The target was a Mor transcription activator family protein from Rhodanobacteraceae.

Target sequence: MGKPATRIPELIRDWKEIAAEALVDAGMPQERAQEVALQVVRRLCEAYAGQQFYMPVWLSMRITERDRKIAAEVAAGRSPDAVAKAYSLHLTTIYAICRRVAAAELAERQQTLFADD

Starting antibody Fv, with its heavy chain (HC) and light chain (LC) each numbered sequentially: VH: DVQLQESGPSLVKPSQTLSLTCSVTGDSVTSDYWSWIRKFPGNRLEYMGYVDPKGETFYNPSLKSRISITRDTSKNQYYLDLNSVTTEDTATYYCANGALEYWGQGTLVTVSA VL: DIVLTQSPATLSVTPGNSVSLSCRASQSVEMFLHWYQQKSHESPRLLIKYTKYLESGIPSRFSGSGSGTDFTLSINSVETEDFGMYFCQQSLKSLRTFGGGTKLEIK

Predicted structure:
């Protein structure tokens, strides 16, 4: 039997896919990564149910391996719309990823130049 | 450090094939996208195309019937072949990586009878 | 094809003064607009990627701004080594295109 017409919010689905991708990058098989990621998102929803909150800017500065891969493909020559289609993401998400990766790379160079902890 | 250097003839006759080589050091020719760009007299730059890590190509549609970009992984080189040239193909030819951040020094190719 | 129109074609400036170079796209390129410098007898040098992010080794007197169709390269306190050609380039499409260039020359 299929699911009801009510769909899972796109934000929650995106969070699950982000978590699953990180788990696969760490060596977890795809099916298990999807299962664990769903459990993580479910626990987050239970912990914050009914709350509205602002996603902090510092969280958006965390760059995933998917983000680096996407940014590298765009930088190398694939058009953003081709990459968006390949990863099943909105084009504006690709723009945001490229921007965040470029900003992070600049920040990393500045930290290296100063050789501080 | 990635370095690129173009090589090939500086003079080609009309109707012949213009063939250039880009030698890559500091990276593998299979690890990135590799591009050809040309600069005409009068400072107009034209992107010609690339070869990707899988060996697949993208060509500027205006050149698609005449252009071929190939590579030789054993020599760590990639190549431009431009067929049926005319005097309008006289330009300085550059090789570059896909992000266009590393460029060769450029080689002037003159197409003249 | 996405056409990039640069203005002015030539910009004469006395060292120490500040300048702005314009690039206009025929359609939105979002933030996928990059700036290059090319001096006589040299290959192009990437200055700024994605509208505003300075490339490694580029002096902080260079800055970029804009979005969509209108972009600006600014140079605060132009130095003698800054004279040469400046090109914008878009990477929104696989067919990358370049602007016609602005020549920055000594007044």
């Amino acid at each position: 039997m299929g699911k009801p017409a009510t769909r899972i919010p796109e934000l929650i689905r995106d969070w699950k896919e982000i978590a699953a991708e990180a788990l696969v990058d760490a060596g977890m098989p795809q099916e298990r990564a999807q299962e664990v990621a769903l459990q993580v998102v479910r626990r987050l929803c239970e912990a914050y149910a009914g709350q509205q909150f602002y996603m902090p800017v510092w969280l958006s500065m965390r760059i995933t391996e998917r983000d680096r891969k996407i940014a590298a493909e765009v930088a190398a020559g694939r058009s953003p719309d081709a990459v968006a289609k390949a990863y099943s993401l909105h084009l504006t998400t690709i723009y945001a990823i490229c921007r965040r990766v470029a900003a992070a790379e600049l920040a990393e160079r500045q930290q290296t130049l100063f050789a501080d902890d | 450090d990635v370095q690129l250097q173009e090589s090939g003839p500086s003079l080609v006759k009309p109707s012949q094939t213009l063939s250039l080589t880009c030698s890559v050091t500091g990276d593998s020719v299979t690890s990135d996208y590799w591009s050809w760009i040309r600069k005409f007299p009068g400072n107009r730059l034209e992107y010609m195309g690339y070869v990707d890590p899988k060996g697949e190509t993208f060509y500027n549609p205006s050149l698609k019937s005449r252009i071929s970009i190939t590579r030789d992984t054993s020599k760590n080189q990639y190549y431009l072949d431009l067929n049926s040239v005319t005097t309008e193909d006289t330009a300085t030819y550059y090789c570059a990586n896909g992000a266009l951040e590393y460029w060769g020094q450029g080689t002037l190719v003159t197409v003249s009878a | 094809d996405i056409v990039l129109t640069q203005s002015p074609a030539t910009l004469s400036v006395t060292p120490g003064n500040s300048v702005s170079l314009s690039c206009r796209a025929s359609q939105s390129v979002e933030m996928f607009l990059h700036w290059y410098q090319q001096k006589s007898h040299e290959s192009p040098r990437l200055l700024i990627k994605y509208t505003k992010y300075l490339e490694s080794g580029i002096p902080s007197r260079f800055s970029g701004s804009g979005s969509g169709t209108d972009f600006t390269l600014s140079i605060n306190s132009v130095e003698t080594e800054d004279f040469g050609m400046y090109f914008c380039q878009q990477s929104l499409k696989s067919l990358r295109t370049f602007g016609g260039g602005t020549k920055l020359e000594i007044k």

Nothing was measured in the lab: every structure and outcome here came from a prediction model.

The first candidate combined HC Y33F with LC M31F/S94D. HC Tyr33 had rested on target Ala76, Gly77 and Arg78, and LC Met31 on target Tyr95, Cys98 and Arg99, while LC Ser94 grazed target Gly77 and Ser79. The candidate scored above the starting design and became the reference. HC Phe33 kept Ala76 and Arg78, LC Phe31 kept all of methionine's partners, and LC Asp94 hydrogen-bonded to the Ser79 backbone. HC Asp52 also gained a salt bridge to Arg78, although HC Ala99 lost its backbone bond to target Ala75. The new polar links may have helped, but no single mutation could be credited.

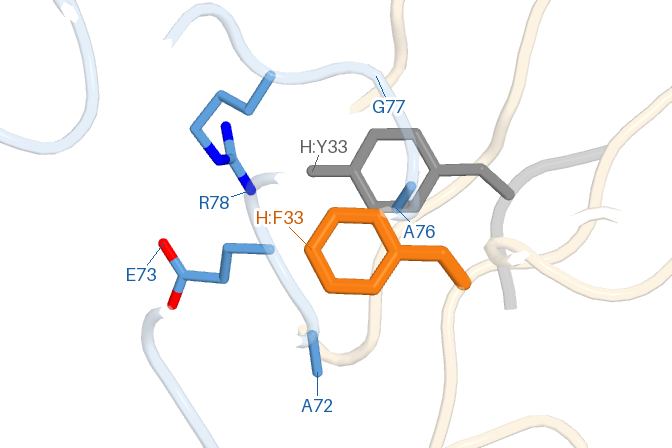
HC Y33F beside target Ala76, Gly77 and Arg78, with the old side chain gray, the new one orange and target residues blue. Throughout, dashed lines are the polar contacts of just the one model drawn; the description keeps to bonds found in a majority of the models.

Next came HC Y50S with LC F32Q/D94N. HC Tyr50 had brushed target Gly77 and Arg78, LC Phe32 had nestled among target Val74, Pro80, Tyr95 and Cys98, and LC Asp94 had bonded to target Ser79. Computed binding went down sharply, and the model could not place the antibody reliably. Putting a polar glutamine into that largely hydrophobic patch was one plausible cause.

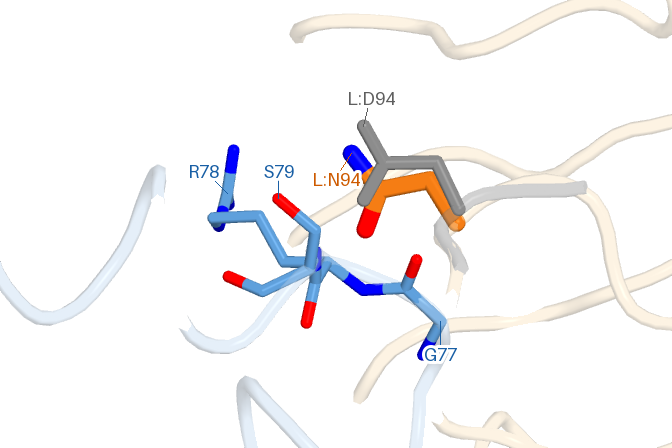
LC D94N near target Gly77, Arg78 and Ser79, laid onto the reference pose.

LC Y50K/R96M replaced a tyrosine lying against target Ala102 and an arginine lying against target Gly77. The predicted loss was large, with no trustworthy pose to inspect. Lysine may have been a poor cover for alanine's nonpolar methyl group, and methionine offered no side-chain donor to the exposed backbone around Gly77.

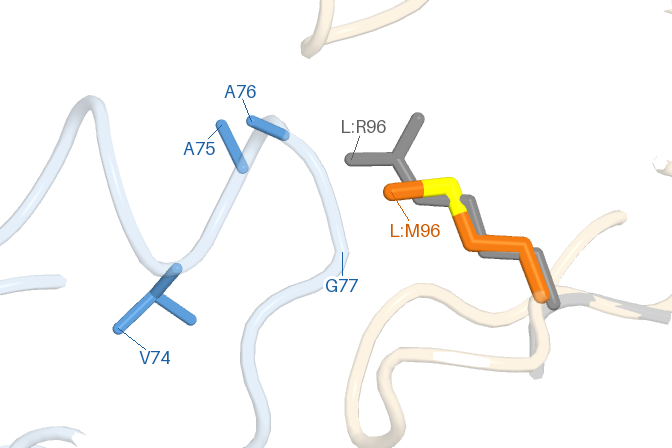
LC R96M near target Val74 through Gly77, laid onto the reference pose.

In LC Y50I/S56G/K93L, the tyrosine on target Ala102 changed along with a serine that skimmed target Arg109 and a lysine with no consistent partner. This candidate scored far below the reference, and its placement was uncertain. Because LC Tyr50 had the firmest contact of the three, a branched aliphatic group may have been unable to stand in for its flat ring.

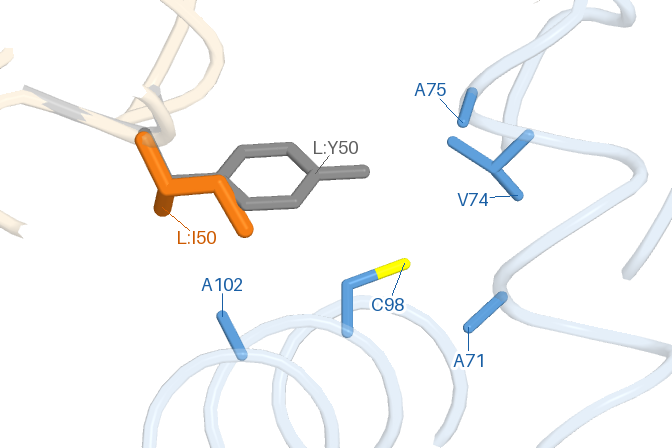
LC Y50I near target Val74, Ala75, Cys98 and Ala102, laid onto the reference pose.

LC E30V/R96K altered the glutamate against target Tyr95 and the arginine against target Gly77. The modelled interface improved, and both mutations were carried into the new reference. LC Val30 stayed on Tyr95, while LC Lys96 added a hydrogen bond to the Gly77 backbone; LC Asp94 lost some contact with target Ser79. Valine probably suited the aromatic surface better than a charged group had, and lysine's amine could reach the backbone, though the two effects were not separated.

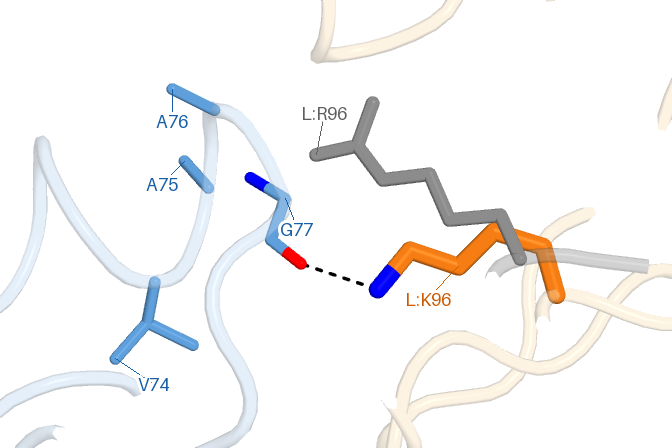
LC R96K beside target Val74, Ala75, Ala76 and Gly77.

HC Y50H was paired with LC F31L. The tyrosine had lightly touched target Gly77 and Arg78, and the phenylalanine had spanned target Tyr95, Cys98 and Arg99. By the model, the result was much less likely to bind, and no dependable complex emerged. Leucine may have lacked the reach of phenylalanine or the original methionine, or histidine may have been too small and polar for its site.

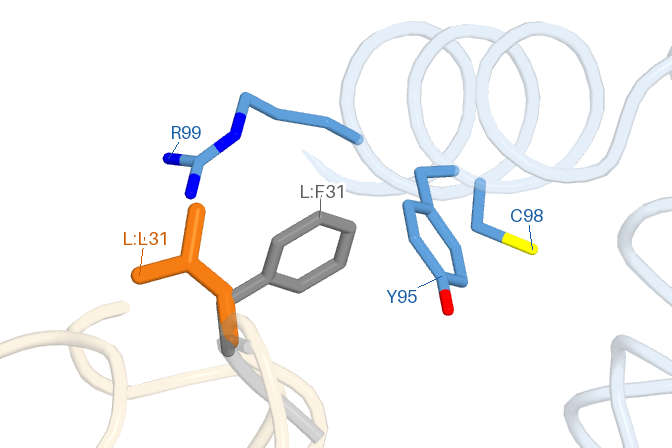
LC F31L near target Tyr95, Cys98 and Arg99, laid onto the reference pose.

HC A99Q with LC K93R changed two residues in faint contact, the alanine with target Ala75 and Ala76 and the lysine with target Ser79. Computed binding went down. HC Gln99 pressed against Ala75, while LC Arg93 remained peripheral. The extra contact brought no net benefit, perhaps because a long polar side chain fitted poorly against these small helical residues.

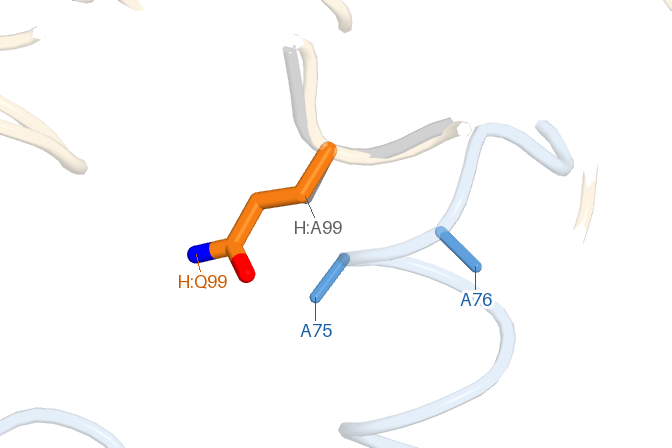
HC A99Q beside target Ala75 and Ala76.

The following candidate carried HC A99I and LC V30F/L92I. HC Ala99 had bordered target Ala75 and Ala76, LC Val30 had met target Tyr95, and LC Leu92 had touched both Tyr95 and Pro80. The modelled interface deteriorated badly. HC Ile99 contacted Ala75, LC Phe30 spread onto target Leu91 and Thr92, and LC Ile92 left its old partners for target Leu91 and the Asp81 backbone. Across the site, LC contacts with target Ala102, Glu105 and Arg109 disappeared. The altered shapes seemed to pull the antibody toward one edge at the expense of the other.

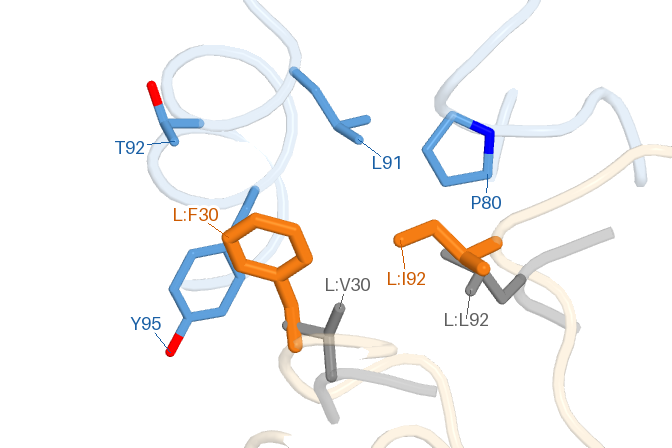
LC V30F/L92I beside target Pro80, Leu91, Thr92 and Tyr95.

HC F33Y/Y50V came with LC Y53E. HC Phe33 had covered target Ala76 and Arg78, HC Tyr50 had skirted target Gly77 and Arg78, and LC Tyr53 had lain on target Ala102 and Ala103. A large predicted loss followed. HC Tyr33 kept its partners, but HC Val50 had no stable contact and LC Glu53 only grazed target Arg99. The pose shifted, breaking the salt bridge from HC Asp52 to Arg78. Removing two rings, one of them for a charge facing nonpolar alanines, probably unseated the antibody.

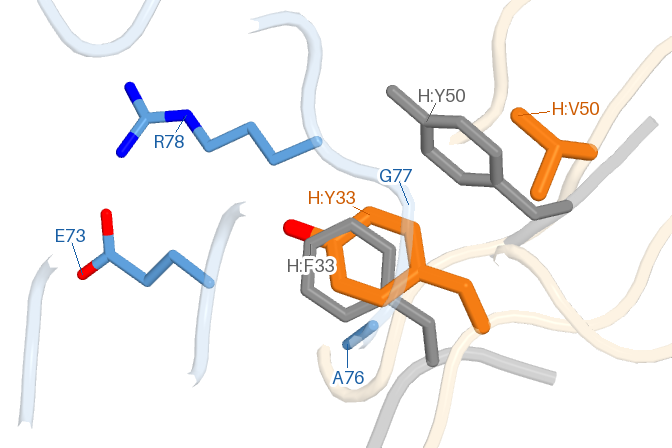
HC F33Y/Y50V beside target Glu73, Ala76, Gly77 and Arg78.

HC D52W/A99W with LC S91M enlarged the aspartate paired with target Arg78, the alanine beside target Ala75 and Ala76, and a serine just touching target Pro80. The candidate scored far below the reference and had no convincing placement. It gave up the salt bridge while adding bulk at three sites, any of which could have crowded the target.

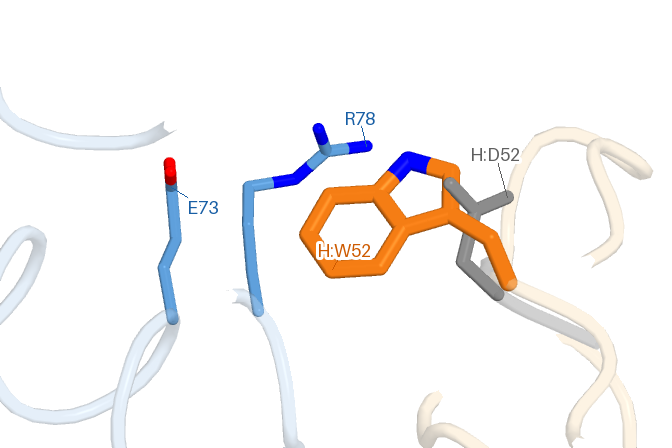
HC D52W near target Glu73 and Arg78.

HC A99G with LC E55W changed that same alanine beside target Ala75 and Ala76, plus a glutamate in slight contact with target Arg109. By the model, this candidate was more likely to bind, and it took over as the reference. HC Gly99 still sat lightly against the alanines, and LC Trp55 brushed target Leu106 and Arg109. Larger changes occurred elsewhere: LC Lys49 traded its salt bridge with target Glu105 for contact with Leu106, and LC Leu54 traded its bond to Arg109 for contact with target Gln110. LC Asp94 gained another hydrogen bond to target Ser79, while LC Phe31 lost target Tyr95. The antibody may have settled into a better fit, but the mutated residues' own light contacts did not explain the gain.

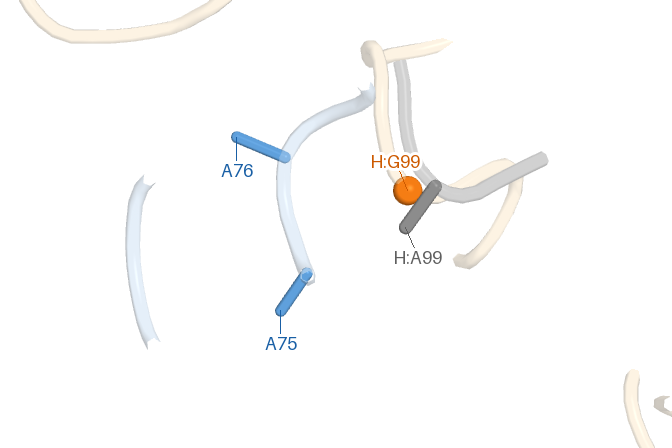
HC A99G beside target Ala75 and Ala76.

LC W55D/D94T replaced the tryptophan near target Leu106 and Arg109 and the aspartate bonded to both the backbone and side chain of target Ser79. Computed binding fell steeply, leaving the pose unresolved. Threonine probably could not reproduce the carboxylate's bonds, and a charge beside Leu106 may have added to the cost.

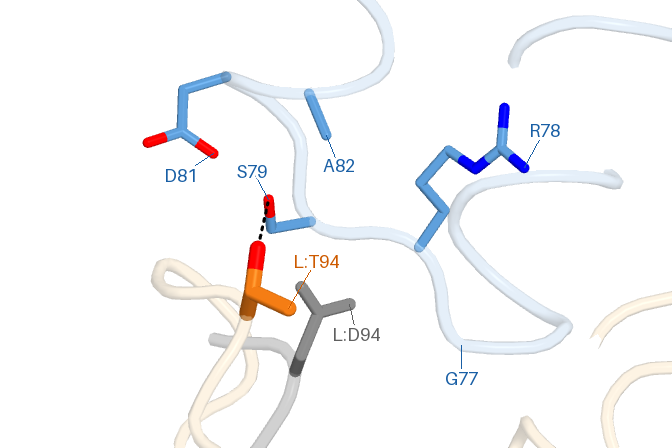
LC D94T near target Gly77, Arg78, Ser79 and Asp81.

HC F33Y/Y50F added a hydroxyl to the ring on target Ala76, Gly77 and Arg78, and removed one from the ring at the fringe of Gly77 and Arg78. The candidate scored about level with the reference, which was retained. HC Tyr33 hydrogen-bonded to Arg78, HC Phe50 leaned on it, and LC Asp94 formed a salt bridge with it, while LC Leu54 lost target Gln110. Either ring thus seemed acceptable at these HC positions. This also suggested that the earlier loss with HC F33Y had come from its companion mutations.

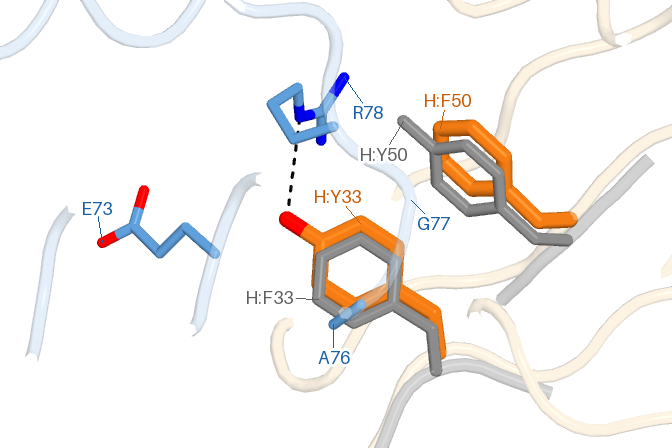
HC F33Y/Y50F beside target Glu73, Ala76, Gly77 and Arg78.

LC F32Y/Y50R/S91A changed the phenylalanine among target Val74, Pro80, Tyr95 and Cys98, the tyrosine on target Ala102, and the serine near Pro80. The predicted loss was severe, and the model found no reliable arrangement. The hydrophobic patch may have had no room for a hydroxyl. LC Tyr50 had also now given way to lysine, isoleucine and arginine with similar results, though never alone.

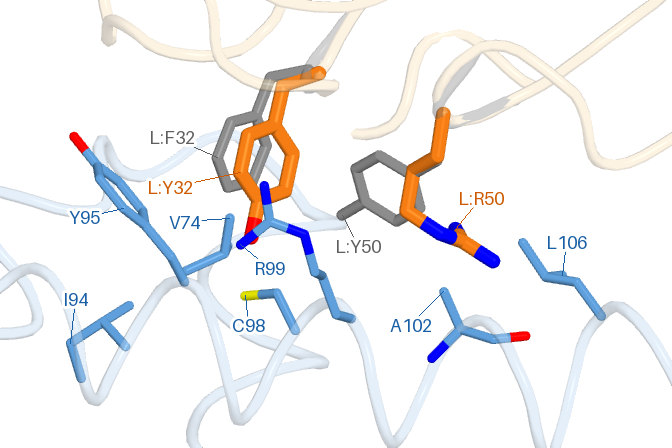
LC F32Y/Y50R near target Val74, Tyr95, Cys98 and Ala102, laid onto the reference pose.

HC D52Y with LC D94H exchanged the aspartates that engaged target Arg78 and Ser79, respectively. This antibody was far less likely to bind, by the model, which could not settle on a pose. Both compact acidic groups had become rings, probably stripping the target loop of its main polar anchors.

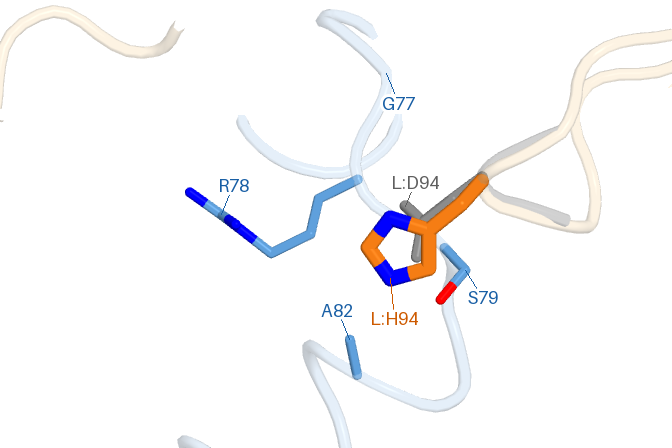
LC D94H near target Gly77, Arg78 and Ser79, laid onto the reference pose.

HC F33L with LC D94G shrank the side chain covering target Ala76, Gly77 and Arg78 and removed the one bonded to target Ser79. The modelled interface deteriorated. HC Leu33 kept all three partners, but LC Gly94 made no hydrogen bonds, and LC Leu92 slipped off target Pro80. A new backbone bond from HC Gly99 to Ala76 did not make up the difference, so the missing Ser79 bonds were a likely contributor.

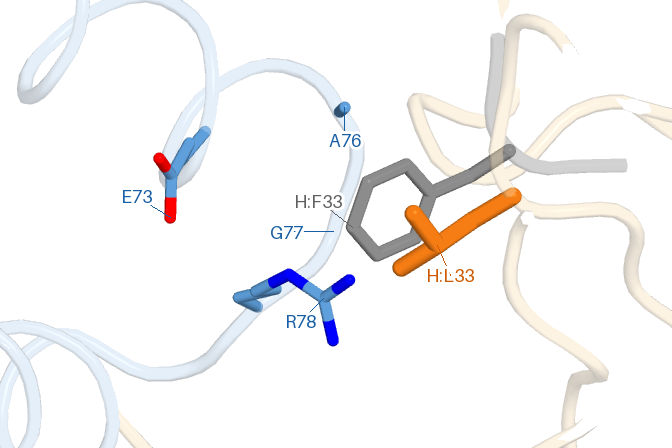
HC F33L beside target Glu73, Ala76, Gly77 and Arg78.

LC S56N/D94P altered the serine skimming target Arg109 and the aspartate holding target Ser79. Computed binding went down a long way. LC Asn56 lay against Arg109 and LC Pro94 against Ser79, but the hydrogen bonds to Ser79 were gone, as were LC contacts with target Leu106 and Gln110. Proline has no polar side chain and restricts the backbone, so it may also have distorted the LC loop.

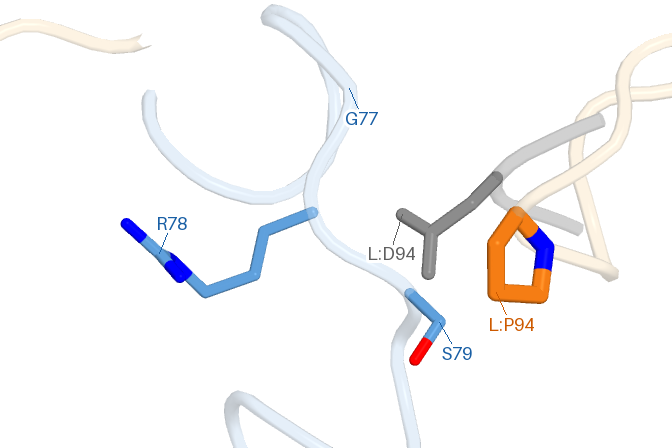
LC D94P beside target Gly77, Arg78 and Ser79.

HC G98L with LC S56R enlarged a glycine lying close to target Ala75, Ala76 and Gly77 and a serine near target Arg109. The candidate scored far below the reference, without a credible pose. Leucine may have collided with the end of the target helix, and the new arginine may have repelled Arg109.

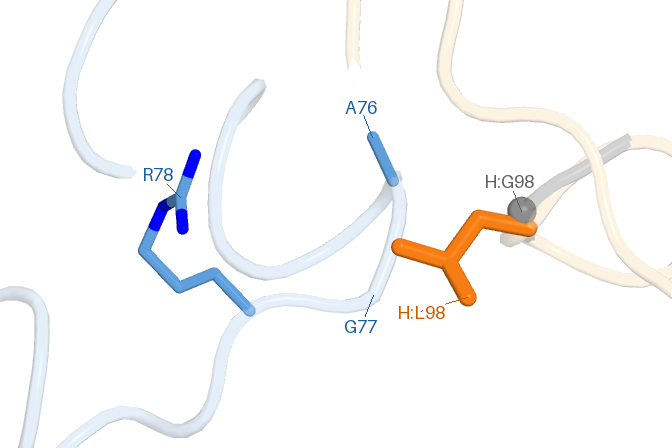
HC G98L near target Ala76, Gly77 and Arg78, laid onto the reference pose.

The best design overall was therefore the reference carrying HC Y33F/A99G and LC E30V/M31F/E55W/S94D/R96K. It scored far above the starting antibody, and its interface was predicted with confidence.

Final sequence: VH: DVQLQESGPSLVKPSQTLSLTCSVTGDSVTSDFWSWIRKFPGNRLEYMGYVDPKGETFYNPSLKSRISITRDTSKNQYYLDLNSVTTEDTATYYCANGGLEYWGQGTLVTVSA VL: DIVLTQSPATLSVTPGNSVSLSCRASQSVVFFLHWYQQKSHESPRLLIKYTKYLWSGIPSRFSGSGSGTDFTLSINSVETEDFGMYFCQQSLKDLKTFGGGTKLEIK

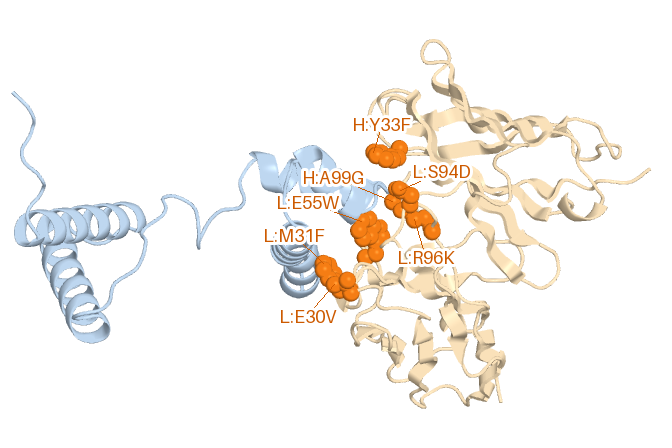
The final complex, with the target pale blue, the antibody pale orange and side chains that differ from the start shown as orange spheres.

Since mutations always came in groups, the preferences at individual positions remained inferences. At the target loop from Gly77 to Ser79, the predictions favored well-placed polar partners: LC Lys96 for the Gly77 backbone, HC Asp52 for Arg78 and LC Asp94 for Ser79. They also favored phenylalanine or tyrosine at HC 33 and 50 alongside that loop, and very small residues at HC 98 and 99, facing target Ala75 and Ala76.

On the target's helices, the predictions favored nonpolar cover. LC Phe32 sat among target Val74, Pro80, Tyr95 and Cys98, flanked by LC Val30, Phe31 and Leu92. LC Tyr50 and Tyr53 together covered target Ala102, with Tyr53 extending over Ala103, Leu106 and Ala107, and LC Lys49, Leu54 and Ser60 reached target Leu106, Gln110 and Phe114, respectively. The changes to avoid, by the model, were added bulk at HC 98 or 99, polar groups at LC 32, loss of the rings at HC 50, LC 50 or LC 53, and removal of either aspartate holding the target loop.